The target is a beta-lactamase-inhibitor-like, PepSY-like domain-containing protein from unclassified Sphingobacteriales, and the chain shown may be one domain of it. The binder is a minibinder of 94 residues. Every structure and every effect on binding discussed here is computed, not measured, and may turn out to be mistaken.

Target sequence: MKNLILLAALFLSINAFAADKNPTVSDRVLKTFNQLFADAQDVHWSSIGKYTEASFKNGDVRTRAFLDKKGVLVKTIRYYNEEGLPFDVLYKVKKAYTRHDIWGVVEVSDCKATSYRITLKDHKNWYHVDVDAQGDIMLYKKYKRADA

Starting binder sequence: SSVSEEDLSPEEKEELKLARALLRKIYKILMRVNPDAGEHNKPIYNSVLKTNDAENVLDFAEELAEEVAGKEDAEGAKGAAEIAALVAEYEASQ

A model of the two together, with the target as the first chain:
């Protein structure tokens, strides 16, 4: 039985974030951002809680960067295709999933680790697999594909 | 999936219709709140939306709702509130 009650609980916790749509970006944050992402395009800023978020494109890579009040980069989320994966991650995934195509990647990096959610497909399904900092692979979720 | 629409009971067809409507509404919210995640998920969304399996559609709708909630800013909070209302409406129709 599908249970959507979890979505309602998430709604209650999220109401605490309704604050700034167009925040004033501090000089510390801008300095770090410009040093790290000099070629960023289409930059959109948001702020909630202790963090300032920049959403932008770095080449073809859609990127979300999170900076604290001191201007320290604390997290990035990057969206890209197979070509952006480090070779060792790509190799391990292809060895584990020899008959699948890698369609897309969501990379999450913080000060401790980088991890990946990789979207795979075969003729029947889409798959989300997670790869942690140690290269361990876990099947997270599977969705049926329509015949195309 | 390969399930034909002709194999669905009237009850299953109605459930599928409602599930697809929910997924479409959540995807529109995702594209507004977090267009990066929305664009990344667009081919999967289009593929899952066309399946004749309401549970499959709802499972993916839940994942997209989590993407909206994970956008921790004012737009994300507003989007999550809209999704909660949509989910409540869907559950009341069951």
């Amino acid at each position: 039985m599908k249970n959507l009650i979890l979505l309602a609980a998430l709604f209650l916790s999220i109401n605490a974030f309704a604050a700034d749509k167009n925040p004033t970006v501090s000089d510390r944050v801008l300095k770090t951002f410009n040093q790290l992402f000099a070629d960023a395009q289409d930059v959109h800023w948001s702020s909630i809680g202790k963090y300032t978020e920049a959403s932008f494109k770095n080449g073809d890579v859609r990127t979300r960067a999170f900076l604290d009040k001191k201007g320290v980069l604390v997290k990035t989320i990057r969206y890209y295709n197979e070509e952006g994966l480090p070779f060792d991650v790509l190799y391990k995934v292809k060895k584990a999933y020899t008959r699948h195509d890698i369609w897309g990647v969501v990379e999450v990096s913080d000060c401790k680790a980088t991890s990946y959610r990789i979207t795979l497909k075969d003729h029947k399904n889409w798959y989300h697999v997670d790869v942690d900092a140690q290269g361990d692979i876990m099947l997270y979720k599977k969705y049926k594909r329509a015949d195309a | 999936s390969s399930v034909s629409e002709e194999d669905l009971s009237p009850e299953e067809k109605e459930e599928l219709k409602l599930a697809r409507a929910l997924l479409r509404k959540i995807y529109k919210i995702l594209m507004r709140v977090n267009p990066d995640a929305g664009e990344h998920n667009k081919p999967i969304y289009n593929s899952v939306l066309k399946t004749n399996d309401a549970e499959n559609v709802l499972d993916f709708a839940e994942e997209l709702a989590e993407e909206v909630a994970g956008k921790e800013d004012a737009e994300g909070a507003k989007g999550a509130a809209e999704i909660a209302a949509l989910v409540a409406e869907y559950e009341a129709s069951q």

How does the starting design sit? Its second helix lies over the target's strands. There, binder D36 pairs with target R62, and binder H40 rests among target Y79, W103, G104, V105 and V106. Further along, binder P43, I44 and S47 reach target W103, T119 and W126. The loop that follows brings binder D53 to target K144, a pairing of opposite charges. On the third helix, binder N56, D59, F60 and E63 gather around target Y143, and E63 also reaches target H128. The fourth helix lies along the target's first residues, with binder V87 against target L4 and L7. Now let us change things, one mutant at a time, each judged against the running best.

## Trial 1: position 48

Is the interaction with the target likely to be reinforced by V to W at position 48?

Prediction: No, it is likely to be badly undermined. Binder V48, on the second helix, only grazes target W126, Y143 and K144. With W48, the model finds no placement it can trust. Tryptophan is far larger than valine, so crowding is a reasonable inference. The starting design remains the running best.

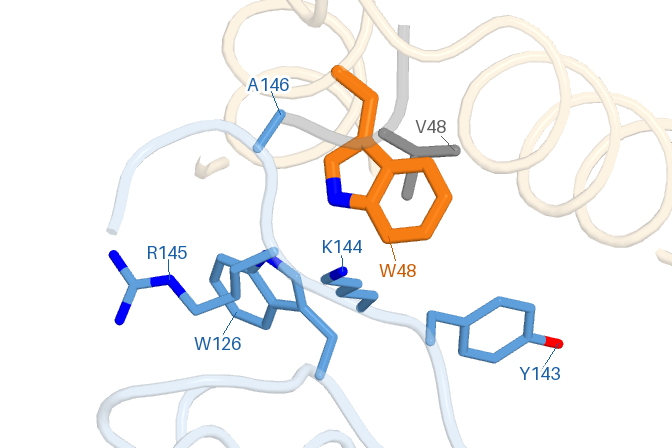
Position 48 with V to W, old side chain gray, new one orange, and target W126, Y143, K144, R145 and A146 in blue. The close-ups each come from a single predicted structure, whose polar contacts are dashed; only those that persist from model to model count as bonds in the text.

## Trial 2: position 66

Does E to D at position 66 reduce binding to the target?

Prediction: No, binding holds at about the same level. Binder E66, on the third helix, lightly meets target Y140; the shorter D66 lightly meets target K141 instead. Elsewhere, binder E75 loses its salt bridge with target K21. The acid is kept and the contact was slight to begin with, which probably explains the small effect. The replacement is not carried forward.

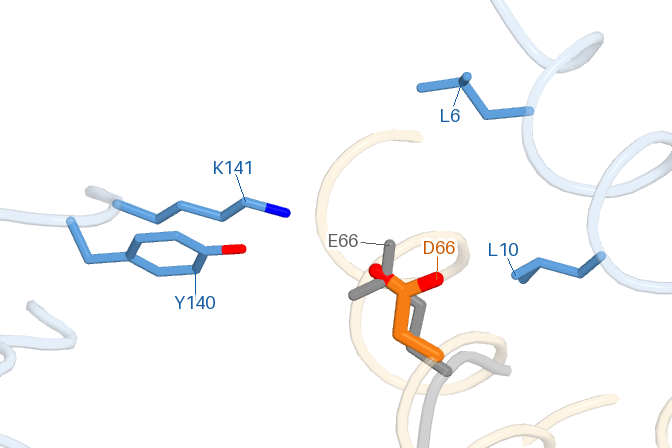
Position 66 with E to D, near target L6, L10, Y140 and K141.

## Trial 3: positions 39 and 50

Had we chosen E to H at position 39 together with K to Q at position 50, would the binder have held the target more firmly?

Prediction: Yes, more firmly. Both sites are on the second helix. Binder E39 has no lasting contact with the target, whereas H39 rests against target R62. Binder Q50 grazes target A146 just as K50 did. The new contact at 39 may help, but the two replacements came together, so neither can claim the gain. Both are carried forward, and this mutant is the running best.

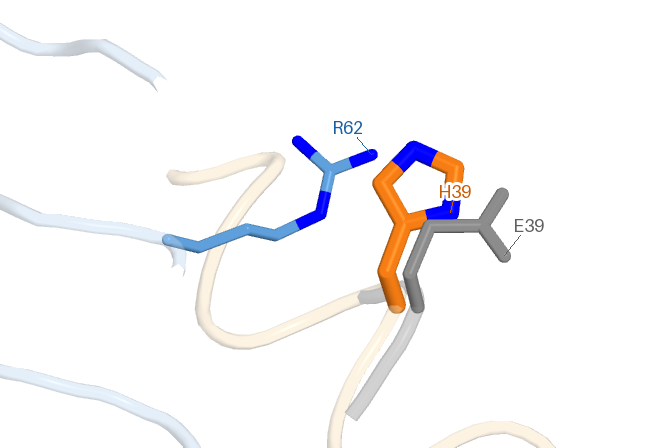
Position 39 with E to H, beside target R62.

## Trial 4: position 47

Would you keep the mutant with S to F at position 47, or drop it?

Prediction: Drop it; binding suffers greatly. In the running best, the side chain of binder S47 hydrogen-bonds to target W126 and to the backbone of target A146. With F47, the model cannot settle on a dependable arrangement. Phenylalanine's side chain cannot form hydrogen bonds of that kind, which is a likely part of the trouble. The running best stands.

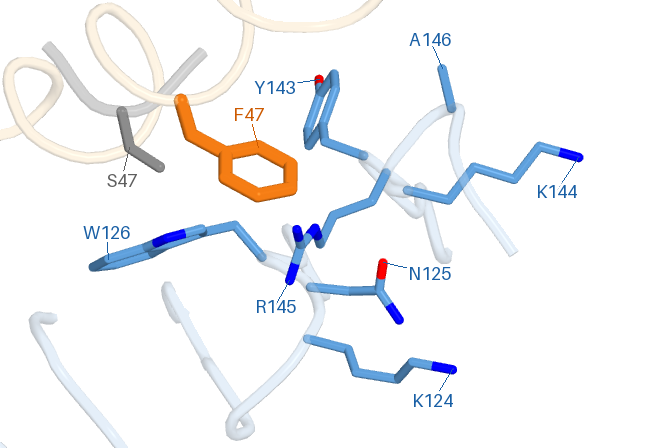
Position 47 with S to F, among target K124, N125, W126, Y143, K144, R145 and A146.

## Trial 5: positions 34, 44 and 63

What happens to binding if we go with N to G at position 34, I to Y at position 44 and E to R at position 63?

Prediction: It gets much weaker, and the predicted pose can no longer be relied on. Binder N34 had only light contact with target R64 and Y79. Binder I44 sat against target W126, and binder E63 hydrogen-bonded to target H128 and Y143. Exchanging an acid for a base at 63 reverses the charge there, a plausible cause, but the three replacements cannot be separated. None is carried forward.

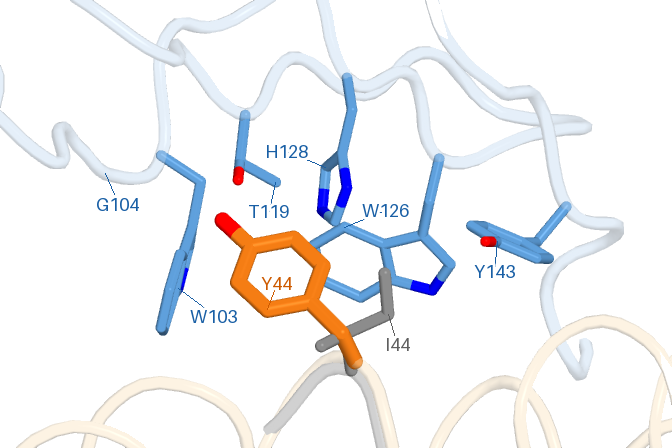
Position 44 with I to Y, laid onto the earlier design's pose, near target W103, G104, T119, W126, H128 and Y143.

## Trial 6: positions 69 and 80

We are deciding which designs to keep, so should the mutant with A to G at both position 69 and position 80 bind the target worse than the running best?

Prediction: Yes, worse. Binder A69 on the third helix loses its contact with target L10, and A80 on the fourth gives up target I14 for a light touch on L10. Binder E91 also leaves target L4. Binder E63 gains a salt bridge with target R117 and contact with H128, yet the balance is still unfavorable. Glycine tends to loosen helices, which may contribute. The running best stays.

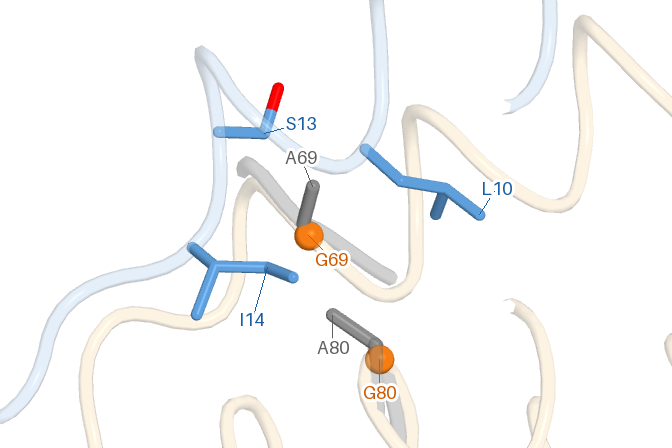
Positions 69 and 80, both A to G, near target L10, S13 and I14.

## Trial 7: positions 37, 72 and 90

Is the interaction likely to be reinforced by A to G at position 37, E to M at position 72 and Y to D at position 90?

Prediction: No, it is likely undermined. Binder M72 gains contact with target F17, but G37 keeps only a trace of A37's contact with target Y79. Position 90 has no lasting contact before or after. The whole pose shifts: binder H39 leaves target R62 and K71 leaves target R64, while N34 moves onto R64. With so much moving at once, the contacts do not single out a cause. The running best is unchanged.

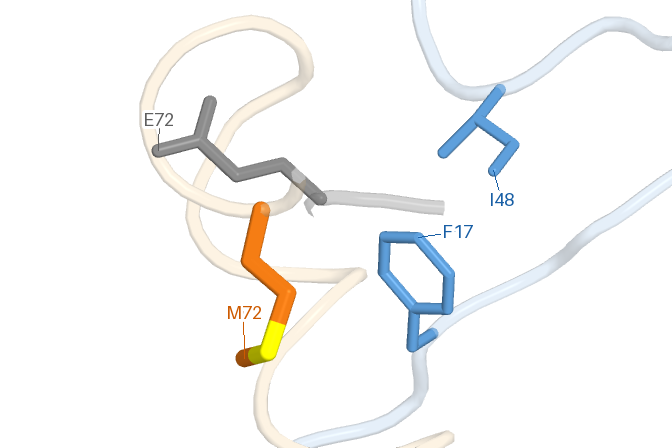
Position 72 with E to M, near target F17 and I48.

## Trial 8: positions 2, 44 and 73

Does the combination of S to E at position 2, I to Y at position 44 and D to F at position 73 reduce binding to the target?

Prediction: Yes, it reduces it severely, and no single placement stands out as believable. Binder S2 had no lasting contact. Binder I44 sat against target W126, and D73 lay near target E53, acid facing acid. Removing that clash of charge does not rescue the mutant. Tyrosine is larger than isoleucine and may fit poorly at 44, though this combination cannot prove it. All three are set aside.

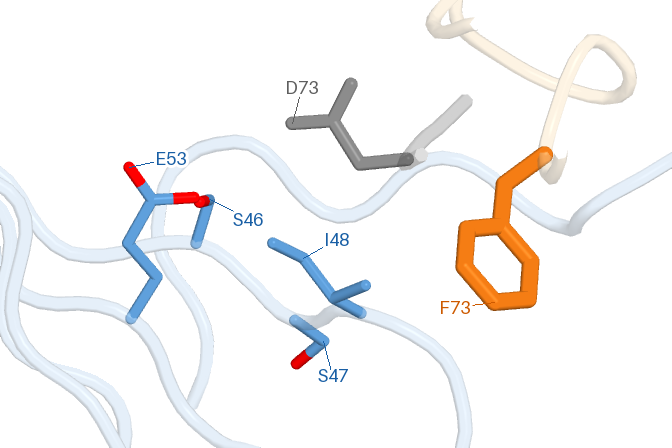
Position 73 with D to F, laid onto the earlier design's pose, near target S46, S47, I48 and E53.

## Trial 9: positions 1, 39 and 77

Had we chosen S to D at position 1, H to R at position 39 and A to Q at position 77, would the binder have held on more firmly?

Prediction: No, about as firmly as before. Binder D1 forms a salt bridge with target K124, but the backbone bond S1 made with target R145 is gone. Binder R39 now brings positive charge close to target R62, where H39 had rested. Position 77 has only light contacts either way. The gain in charge pairing at one site may be offset by repulsion at the other. The running best is kept.

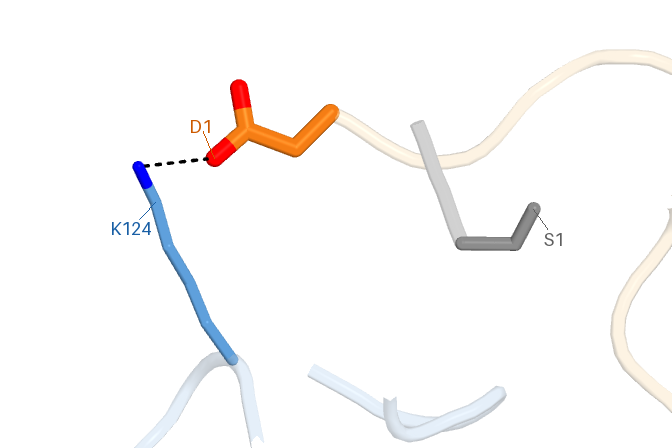
Position 1 with S to D, the old binder laid onto the new pose, beside target K124.

## Trial 10: positions 60 and 62

Would you keep the mutant with F to L at position 60 and E to Q at position 62, or drop it?

Prediction: Drop it; binding suffers. Binder L60 still rests on target Y143, as F60 did, while Q62 loses E62's contact with target L6. Binder I44 reaches Y143, and E63 gains target R117 and H128, but these do not make up the difference. Leucine lacks the aromatic ring that F60 offered to Y143, which may matter. Neither replacement is carried forward.

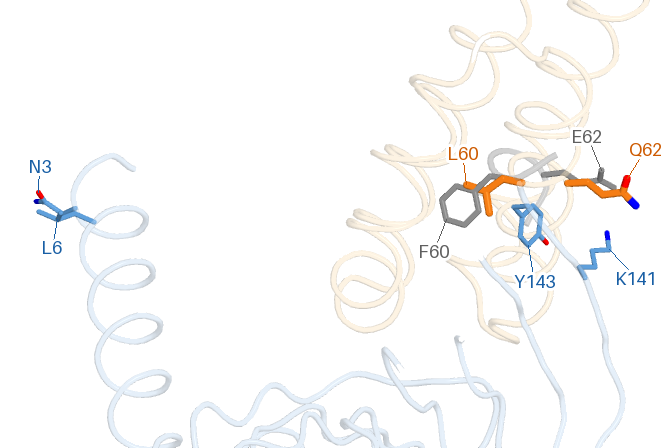
Positions 60, F to L, and 62, E to Q, near target N3, L6, K141 and Y143.

## Trial 11: positions 50 and 58

What happens to binding if we go with Q to D at position 50 and L to M at position 58?

Prediction: Binding gets weaker. Binder D50 grazes target A146 much as Q50 did, and position 58, on the third helix, has no lasting contact with either residue. The contacts simply do not explain this result. The running best stays.

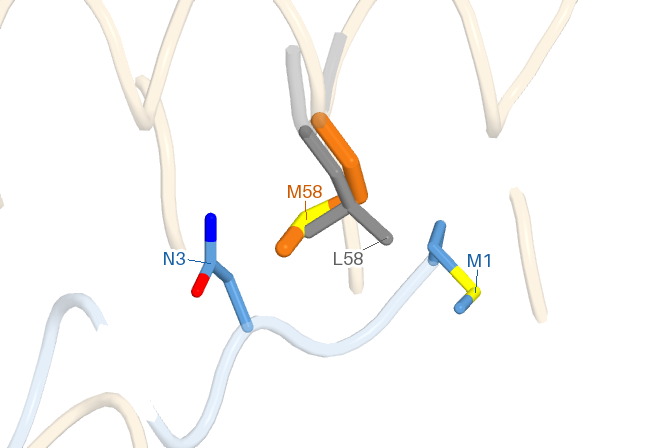
Position 58 with L to M, near target M1 and N3.

## Trial 12: positions 69 and 77

Should the mutant with A to E at position 69 and A to V at position 77 bind the target worse than the running best?

Prediction: No, about the same. Binder E69 gives up A69's contact with target L10, and V77 loses A77's light touch on target I14 and N15. Binder E62 and V87 also lose contacts with target L6 and L7. Meanwhile binder D73 gains a hydrogen bond to target S46, which may offset some of the loss. The running best is retained.

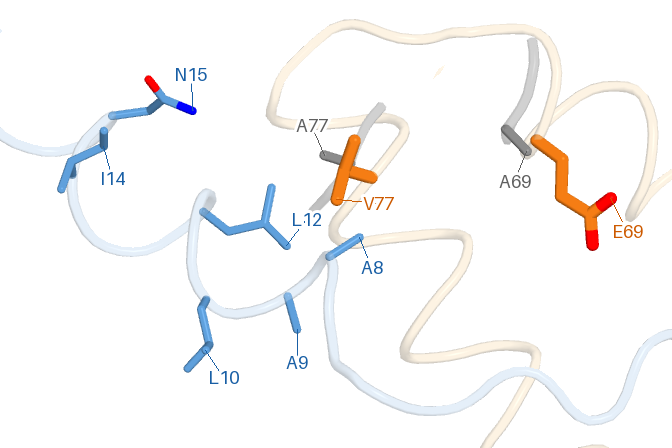
Positions 69, A to E, and 77, A to V, near target A8, A9, L10, L12, I14 and N15.

## Trial 13: position 40

Is the interaction likely to be reinforced by H to Y at position 40?

Prediction: Yes, likely reinforced, and by a large margin. Binder Y40 keeps every neighbor H40 had: target Y79, W103, G104, V105 and V106. Its side chain adds hydrogen bonds to the backbone of G104 and V105, and to T119. Tyrosine joins a broad aromatic ring to a polar hydroxyl, which plausibly suits this mixed surface. Here one replacement stands alone, so the predicted gain belongs to it. Y40 is carried forward in the new running best.

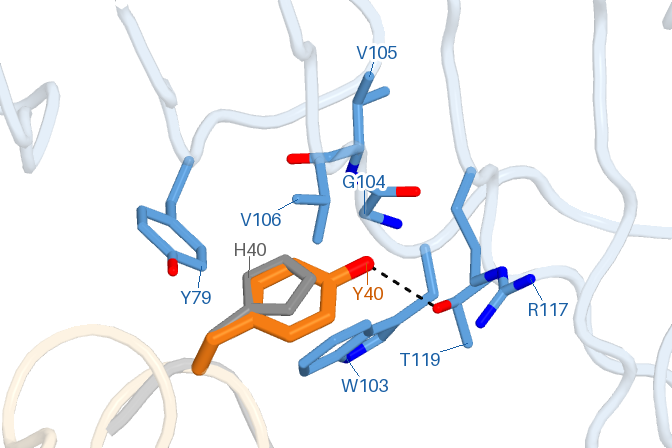
Position 40 with H to Y, among target Y79, W103, G104, V105, V106, R117 and T119.

## Trial 14: positions 37 and 58

Does A to K at position 37 with L to S at position 58 reduce binding to the target?

Prediction: Yes, it reduces it greatly. Binder K37 actually makes fuller contact with target Y79 than A37 did. But S58 loses L58's contact with target L4, as might be expected when a short polar residue replaces a greasy one. Binder K71 also loses its salt bridge with target E53, and D73 its hydrogen bond to S46. These losses look modest beside so large a fall, so part of it remains unexplained. The running best stands.

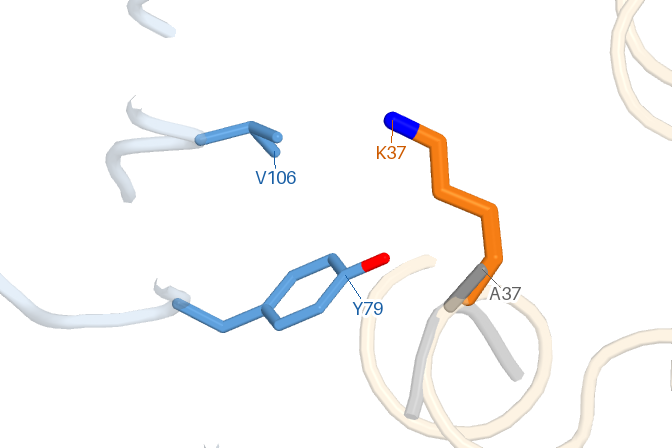
Position 37 with A to K, near target Y79 and V106.

## Trial 15: positions 36, 47 and 50

Had we chosen D to F at position 36, S to D at position 47 and Q to K at position 50, would the binder have held on more firmly?

Prediction: Yes, more firmly. Binder F36 gives up D36's salt bridge with target R62 and its hydrogen bond to S55, but spreads over S55, F56, K57, R62, T63, R64 and Y79. Binder D47 keeps S47's hydrogen bonds to target W126 and the backbone of A146, and adds a salt bridge with R145. Binder K50 settles against A146. Broader contact and a new charge pair are likely contributors, with credit shared among the three. All are carried forward as the running best.

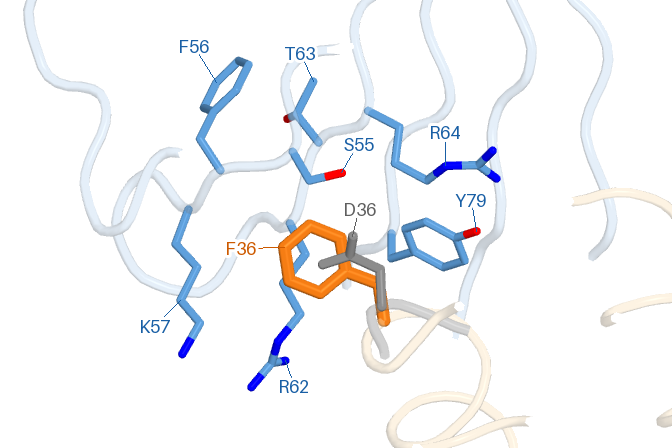
Position 36 with D to F, among target S55, F56, K57, R62, T63, R64 and Y79.

## Trial 16: positions 47, 63 and 91

Would you keep the mutant with D to L at position 47, E to Y at position 63 and E to F at position 91, or drop it?

Prediction: Drop it; binding suffers severely, and the modelled pose dissolves into uncertainty. Binder D47 had its salt bridge with target R145, and E63 had one with R117 as well as hydrogen bonds to H128 and Y143. Leucine can form no salt bridge, and neither can tyrosine, so lost charge pairing is a fair suspicion. Binder E91 had only grazed target I5. The three effects cannot be told apart, and the running best is unchanged.

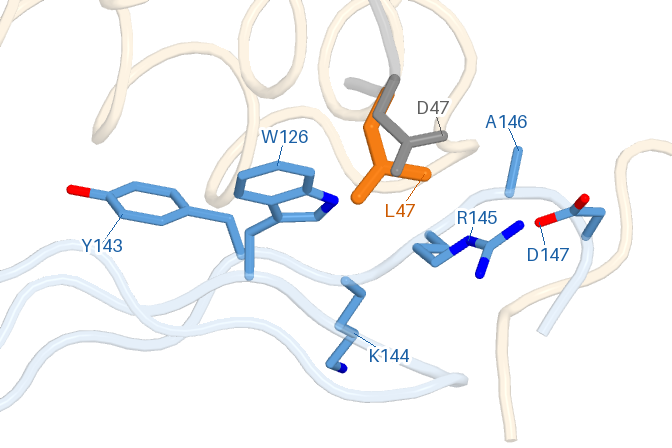
Position 47 with D to L, near target W126, Y143, K144, R145, A146 and D147.

## What this target wants

The overall best is the mutant from trial 15, predicted to bind far better than the starting design. It carries F36, H39, Y40, D47 and K50.

Final binder sequence: SSVSEEDLSPEEKEELKLARALLRKIYKILMRVNPFAGHYNKPIYNDVLKTNDAENVLDFAEELAEEVAGKEDAEGAKGAAEIAALVAEYEASQ

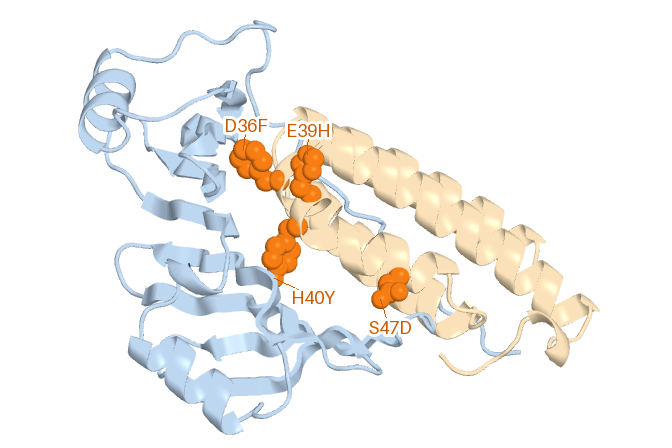
The whole final complex, target pale blue and binder pale orange, with the side chains that differ from the start shown as orange spheres.

What do the predictions favor? Above all, a tyrosine at binder position 40, able both to lie against the target's Y79 and G104 to V106 and to hydrogen-bond there. This is the clearest lesson, because the replacement was tried alone. Nearby, a broad aromatic at 36 appears to suit the surface around target R62 and Y79, though it arrived with two other replacements.

Position 47 favors a small polar or acidic side chain that can hydrogen-bond to target W126 and the backbone of A146; aspartate also meets R145. Phenylalanine alone did badly there, and leucine appeared in a failed combination. At 48, keep the modest valine and avoid tryptophan. At 44, isoleucine is the safer choice, since tyrosine featured in two failed combinations.

On the third helix, an acid at 63 serves target R117, H128 and Y143; both arginine and tyrosine there belonged to failed combinations. Phenylalanine at 60 and leucine at 58 also look worth keeping, with the same caution about mixed replacements. Binder D53, paired with target K144, was never varied, so its importance is untested.

Where is there freedom? Positions 66 and 77 seem tolerant, and 39 accepts histidine or arginine with little predicted difference. Avoid oversized side chains in tight places, and avoid giving up hydrogen bonds or charge pairs without something to replace them. And remember trial 11: sometimes the contacts do not tell us why.